# Nanobody mutations against a Chitinophaga DUF4890 protein

The target is a DUF4890 domain-containing protein from Chitinophaga, possibly a single domain of it.

Target sequence: MVLKTKTRPAFLAAFLMLITFAASAQNKAILKDSTPEQLAKMQTEWMQEKLGLSTTQTAQVYDVNLQYARKNAPLLQSTAGKRSRFKKLKALQEEKLAALGKILDADQYKNYEALRKQMLNSIKESRK

Starting nanobody, numbered sequentially: EVQLVESGGGLVQAGGSLRLSCVASGINANLNLMAWYRQPPGNERDWVATIFFSNTYYADSVKGRFTVSRDNAKNTLYLQMNSLEPEDTATYYCWDGWNFIWGQGTLVTVSS

Co-folded model of the target and the binder:
Amino acid sequence: MVLKTKTRPAFLAAFLMLITFAASAQNKAILKDSTPEQLAKMQTEWMQEKLGLSTTQTAQVYDVNLQYARKNAPLLQSTAGKRSRFKKLKALQEEKLAALGKILDADQYKNYEALRKQMLNSIKESRK
Amino acid sequence: EVQLVESGGGLVQAGGSLRLSCVASGINANLNLMAWYRQPPGNERDWVATIFFSNTYYADSVKGRFTVSRDNAKNTLYLQMNSLEPEDTATYYCWDGWNFIWGQGTLVTVSS
């Protein structure tokens, strides 16, 4: 139980809110029924449209999205070691961003970060 | 810029049915990732249903009673709500997950 536990509420509440937010009921439903290939395809199509990817970049971004969708999948489905899972997912996200930085030009990367912030703001708006 | 307008909300008796519509308009409007959320009075918004490309997903509380669908030619997302219960009373919002846009909401009140 996320915010109803009485253990170190400041620290655990912050982590659990982030984990709960990232693992919303919608996202859990999609992840449960989607393969890594389907997720990578959607993410790549979205990035192609929003960032104006070239044909070469689209193929490279797909490979990165697929690689990390496959690495994330067992961590997202595991129930053990929530702190360890969060740390591993965060590290994988940082690796993915670094890999994308080698493919995207500076303007594309800046726009990608802005779009990720917009997505987070839209999700936060759902809690009002 | 994309805009979403919901309609079809109203007062309905328990056991009844209602169909909500969400019309998407503007540049880059598409329906690849669309969802319905609802906000009961005094509560946070709860996820209801999603269309993701060709797949549909439902919250456990509405499975078997609600159906999400779309008409791409009309840029319209639908929510068919059957066997309505008082607990379904909420403001229903359309969400475009491709463009990160919320609609303004339509109120559904289910009376006992």

All structures and binding effects here are computed, and only experiments could confirm them.

## Round 1: W98L

In the binder's CDR3, W98 packs against target M42, E45, W46 and E49 and hydrogen-bonds to W46 and E49. Applied to the starting sequence, W98L is predicted to disfavor binding and is dropped. The pose shifts, and L98 makes only a backbone hydrogen bond to target K50. Leucine probably cannot replace the indole's broad surface and hydrogen-bond donor.

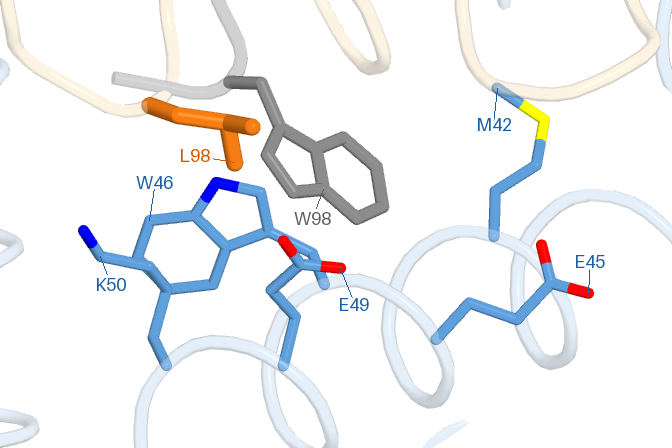
W98L beside target M42, W46 and E49, with the old side chain gray, the new one orange and target residues blue. Only one of the repeated predictions is pictured each time, with dashes for its possible hydrogen bonds; some don't hold up in repeat predictions, and the text doesn't count them.

## Round 2: N30F

Binder N30, in CDR1, grazes target E49. The computed verdict on N30F is much worse binding, so the parent sequence stands. No reliable pose emerges, leaving the cause unclear.

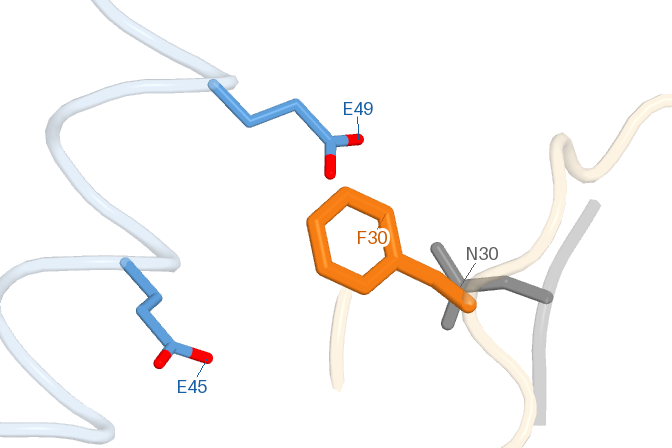
N30F laid onto the earlier design's pose, near target E45 and E49.

## Round 3: N55R and G97R

Neither binder N55 (CDR2) nor G97 (CDR3) has a stable target contact. The N55R/G97R variant gains predicted affinity and becomes the parent sequence. R55 hydrogen-bonds to target S34 and the D33 backbone, and R97 to Q26, N27 and the L18 backbone. Arginine's length plausibly brings these polar groups within reach, though either mutation could account for the gain.

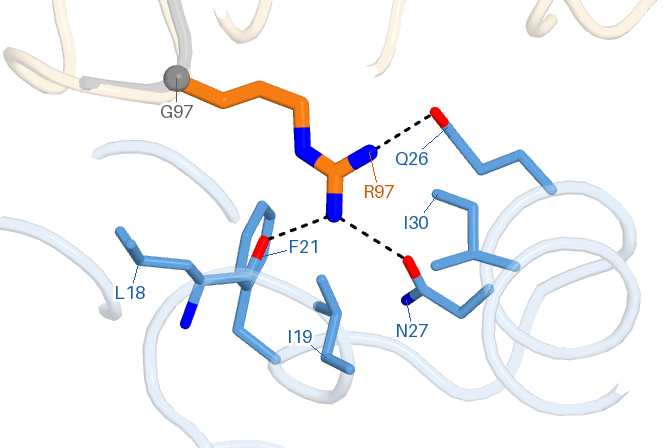
G97R with target L18, Q26 and N27.

## Round 4: F52W and R97G

Binder F52, in CDR2, rests against target I30 and M42, while R97 bonds to L18, Q26 and N27. Together, F52W and R97G are predicted to disfavor binding and are discarded. W52 additionally reaches target L39, but G97 loses the arginine's contacts and binder W95 packs less extensively. Either the added bulk or the missing side chain could be responsible.

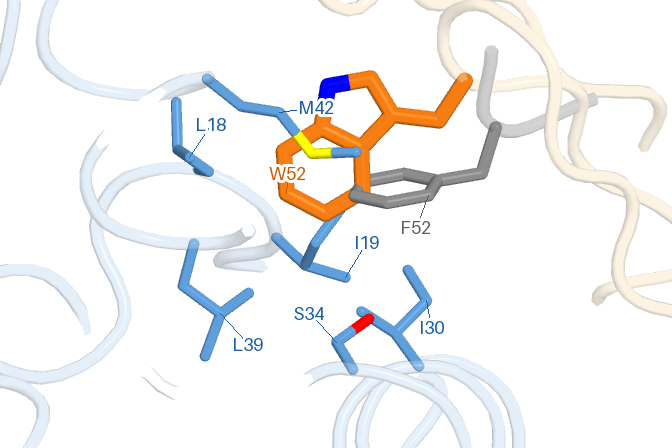
F52W with target I30, L39 and M42.

## Round 5: A35G and Y57A

Binder A35 (CDR1) brushes target Q26, and Y57 (CDR2) covers A29, I30 and D33, hydrogen-bonding to D33. The modelled verdict on A35G with Y57A is far weaker binding, and neither is kept. G35 has no stable contact, and A57 only skims target A29 and D33. Losing the tyrosine is a plausible cause, although glycine may also loosen the fold.

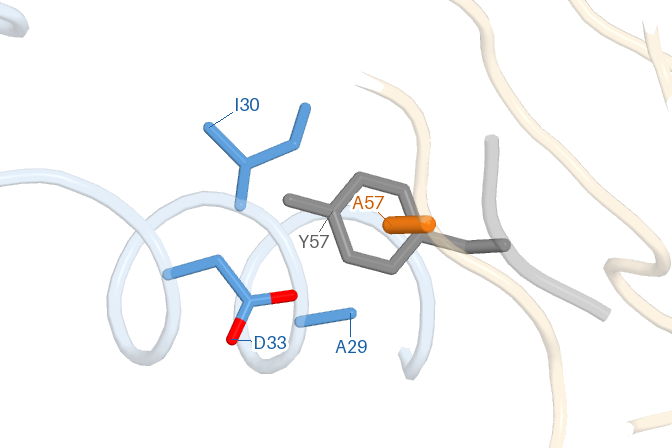
Y57A with target A29, I30 and D33.

## Round 6: N32K

Binder N32, in CDR1, makes no lasting target contact. The N32K variant gains predicted affinity and is the new parent sequence. K32 forms a salt bridge with target E45, suggesting that positive charge suits this acidic stretch of helix.

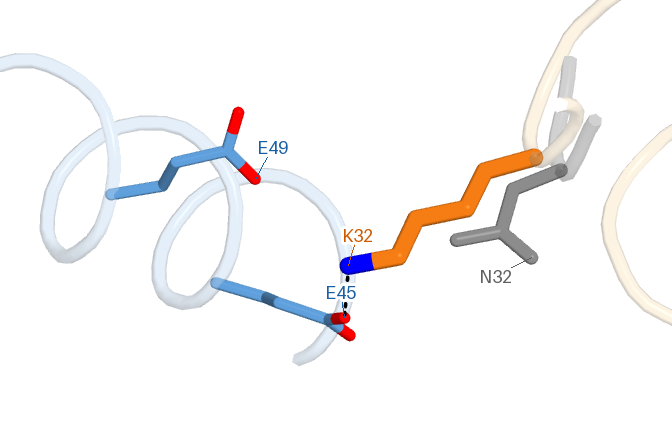
N32K near target E45 and E49.

## Round 7: A35H and F52Y

Binder A35 lightly touches target Q26, and F52 contacts I30 and M42. Applied to the parent sequence, A35H and F52Y are predicted to disfavor binding strongly and are rejected. H35 packs against Q26, but binder T50 loses its hydrogen bond there, and Y52 gives up target I30. Histidine may crowd Q26, or the tyrosine hydroxyl may suit the nonpolar patch poorly.

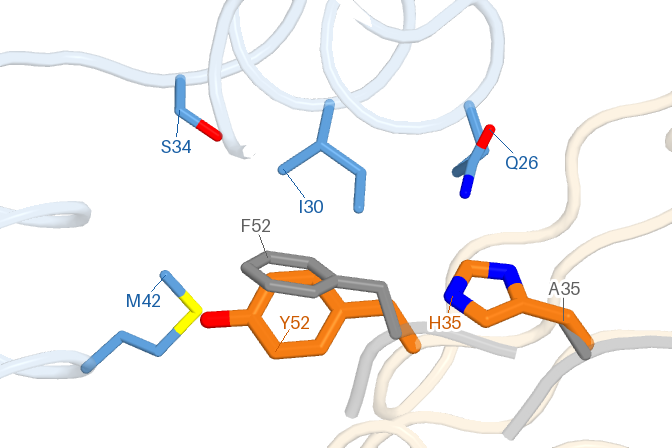
F52Y and A35H with target Q26, I30 and M42.

## Round 8: R97L

Binder R97 hydrogen-bonds to target Q26 and N27. The computed verdict on R97L is essentially steady binding, and arginine stays. L97 scarcely reaches Q26, while binder W47 gains a hydrogen bond to it. The arginine's bonds therefore seem dispensable or replaceable.

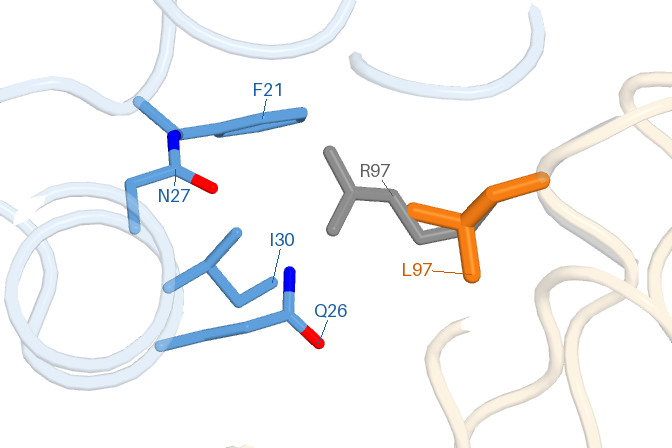
R97L with target Q26 and N27.

## Round 9: F100L

Binder F100, in CDR3, lies against target W46, L115, Q118 and M119. The F100L variant loses predicted affinity and is set aside. L100 retains Q118 and M119 but not W46 or L115, so spanning this site probably takes the larger aromatic ring.

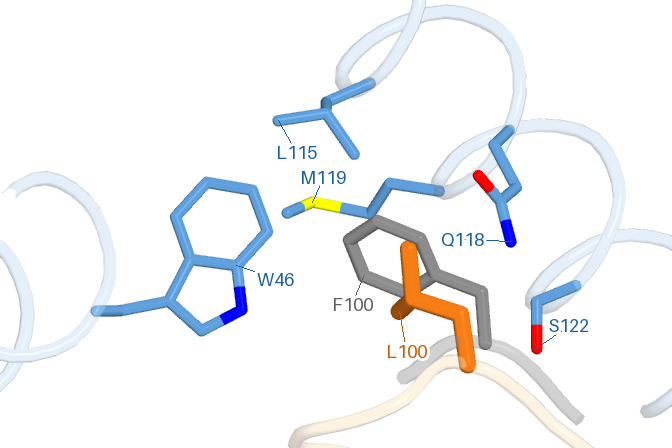
F100L with target W46, L115, Q118 and M119.

## Round 10: R55K and N99L

Binder R55 engages target D33 and S34, and N99 (CDR3) hydrogen-bonds to K50. In combination, R55K and N99L are predicted to disfavor binding sharply, leaving the parent sequence unchanged. The variant has no dependable pose, so contacts cannot explain the loss.

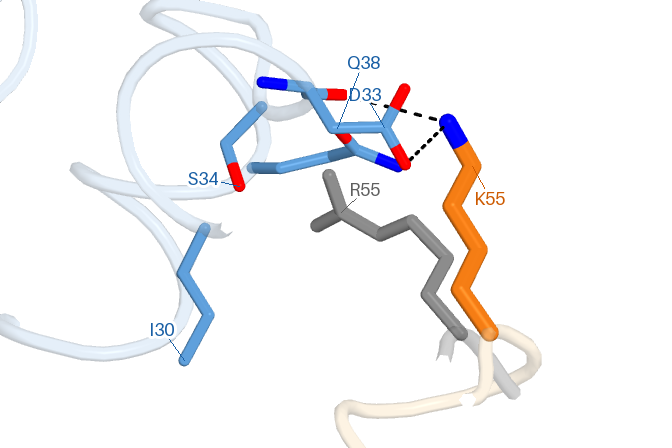
R55K near target D33 and S34.

## Round 11: R55K and W98F

Binder R55 bonds to target D33 and S34, while W98 spans M42, E45, W46 and E49. The modelled verdict on R55K with W98F is much worse binding, and both are dropped. K55 forms a salt bridge with D33 but misses S34. F98 packs against target W46, E49 and K50, without M42, E45 or the hydrogen bond to E49. Each replacement has fewer hydrogen-bond donors, and either may contribute.

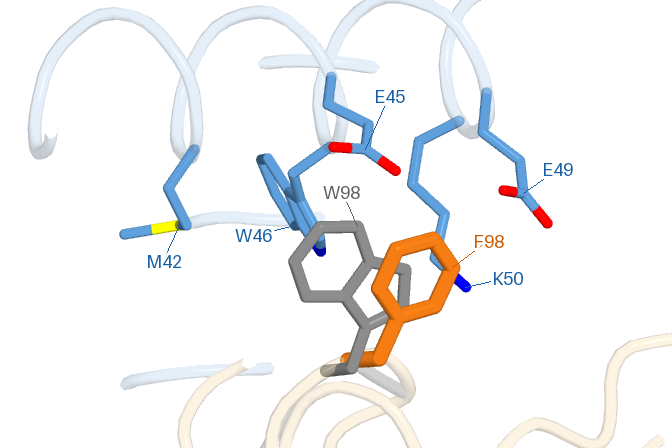
W98F with target M42, E45, W46, E49 and K50.

## Round 12: R55G

Binder R55 leans on target D33 and hydrogen-bonds to its backbone and to S34. The R55G variant loses predicted affinity, so R55 is retained. G55 holds no stable contact. This isolated change suggests that the arginine's contacts matter, though glycine's flexibility could also play a part.

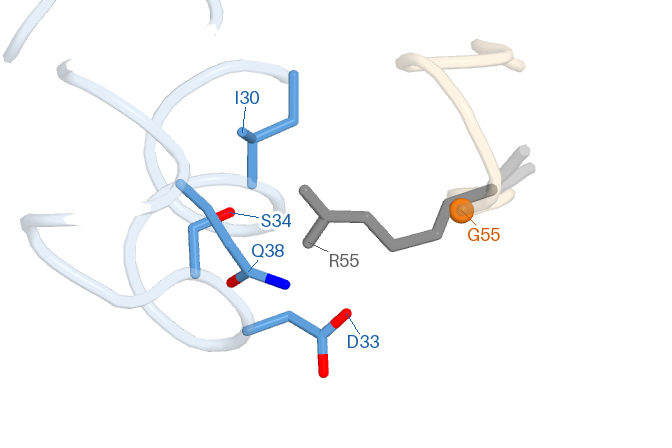
R55G near target D33 and S34.

## Round 13: L33F and F52M

Binder L33, in CDR1, has no persistent target contact, while F52 meets target I30 and M42. Applied together, L33F and F52M are predicted to favor binding and enter the parent sequence. F33 and M52 both pack against I30 and M42, and binder R55 gains a salt bridge with target D33. Flexible methionine may leave room for the new ring, but neither mutation is tested alone.

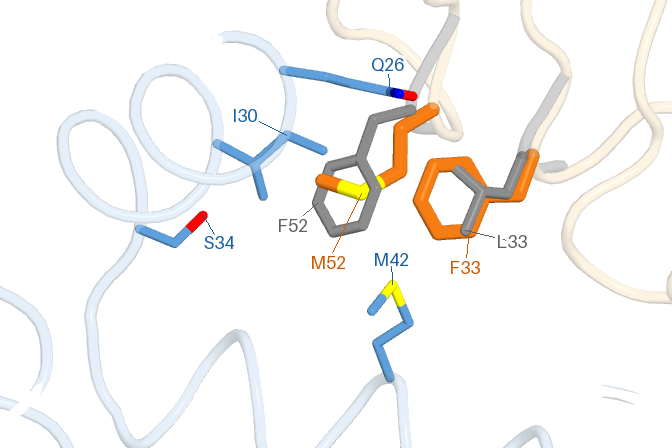
F52M and L33F with target I30 and M42.

## Round 14: M52A and F53L

In the binder's CDR2, M52 contacts target I30 and M42, and F53 contacts M42 and E45. The computed verdict on M52A with F53L is weaker binding, and neither is adopted. Both smaller side chains pack only against M42, which probably leaves this surface less well covered.

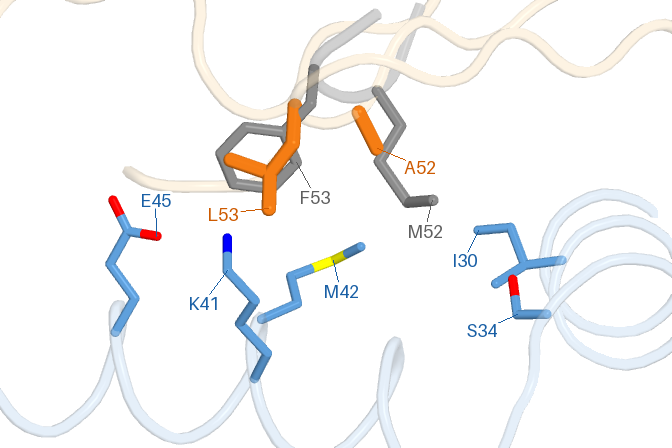
F53L and M52A with target I30, M42 and E45.

## Round 15: N30I and F100Q

Binder N30 grazes target E49, and F100 packs against W46, Q118 and M119. The N30I/F100Q variant loses substantial predicted affinity and is discarded. Binder I30 has no stable contact, and Q100 hydrogen-bonds to the target M119 backbone but leaves W46. The salt bridge from binder K32 to target E45 also disappears. Lost aromatic packing would echo F100L, though N30I may also disturb CDR1.

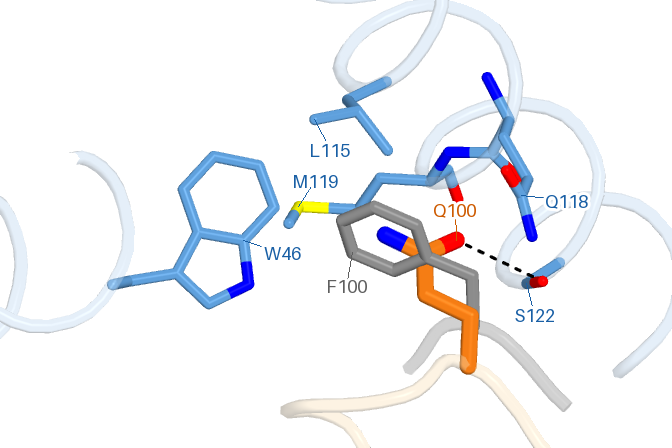
F100Q with target W46, Q118 and M119.

## Round 16: Y57R and R97K

Binder Y57 covers target A29, I30 and D33, while R97 packs against F21 and Q26 and bonds to Q26 and N27. Applied to the parent sequence, Y57R and R97K are predicted to disfavor binding markedly and are not kept. R57 trades its packing for a salt bridge with D33, and K97 retains the hydrogen bonds without the packing. Since position 97 tolerated leucine earlier, Y57R is the likelier cause, though it is not isolated.

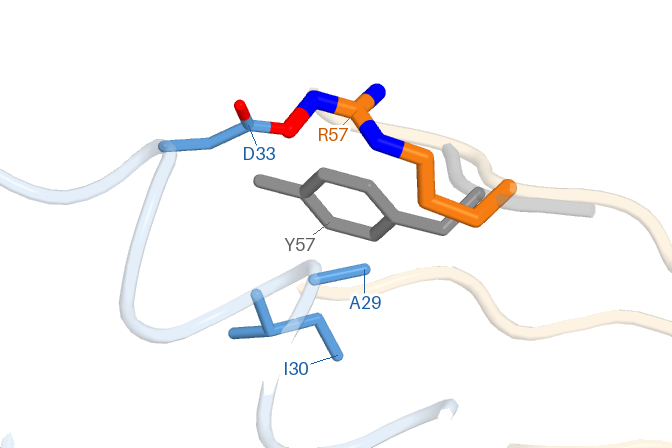
Y57R with target A29, I30 and D33.

## Round 17: N30W and R97F

Binder N30 just reaches target E49, and R97 engages F21, Q26 and N27. The modelled verdict on N30W with R97F is far worse binding, so the parent sequence stands. W30 finds no stable contact, and F97 packs against target L18 and Q26 without hydrogen bonds. Every variant with a hydrophobic residue at binder position 30 fares poorly, hinting that N30 supports the loop's shape, although R97F may share the blame.

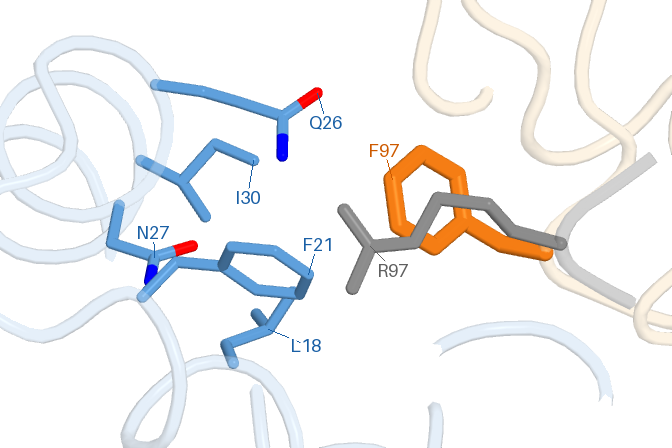
R97F with target L18, F21, Q26 and N27.

## The resulting design

The best design comes from round 13 and carries N32K, L33F, F52M, N55R and G97R. It is predicted to bind far better than the starting nanobody, through a confidently modelled interface.

Final sequence: EVQLVESGGGLVQAGGSLRLSCVASGINANLKFMAWYRQPPGNERDWVATIMFSRTYYADSVKGRFTVSRDNAKNTLYLQMNSLEPEDTATYYCWDRWNFIWGQGTLVTVSS

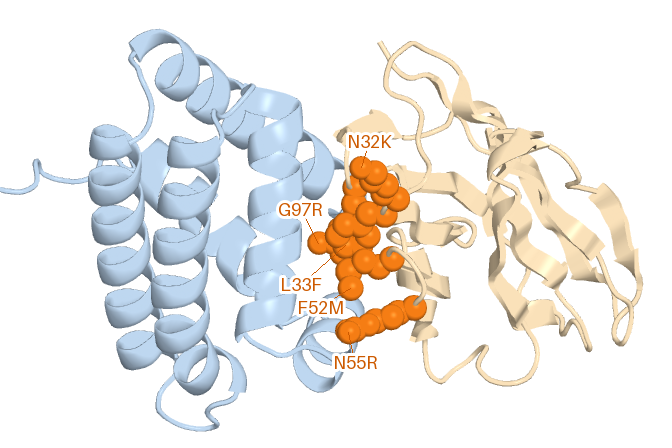
The final complex, with the target pale blue, the binder pale orange and side chains that differ from the start as orange spheres.

## What the predictions favor

The predictions favor large aromatics at binder positions 98 and 100, with tryptophan along target E45, W46 and E49 and phenylalanine across W46, Q118 and M119. Around target I30 and M42, they favor broad packing by binder F33, M52, F53 and Y57, although the evidence comes from paired mutations.

Positive charge is favored beside acidic target residues, with binder K32 facing E45 and E49 and R55 facing D33. Position 97 is more permissive, accepting arginine or leucine. Binder W95 and framework residues R45 and W102 hold the target helix around S122 to S126, but their importance is untested.

The predictions argue against shrinking the aromatics at binder positions 98 and 100, removing R55, or placing hydrophobic residues at position 30. More tentatively, they discourage enlarging A35 or giving up the packing of Y57 for a salt bridge.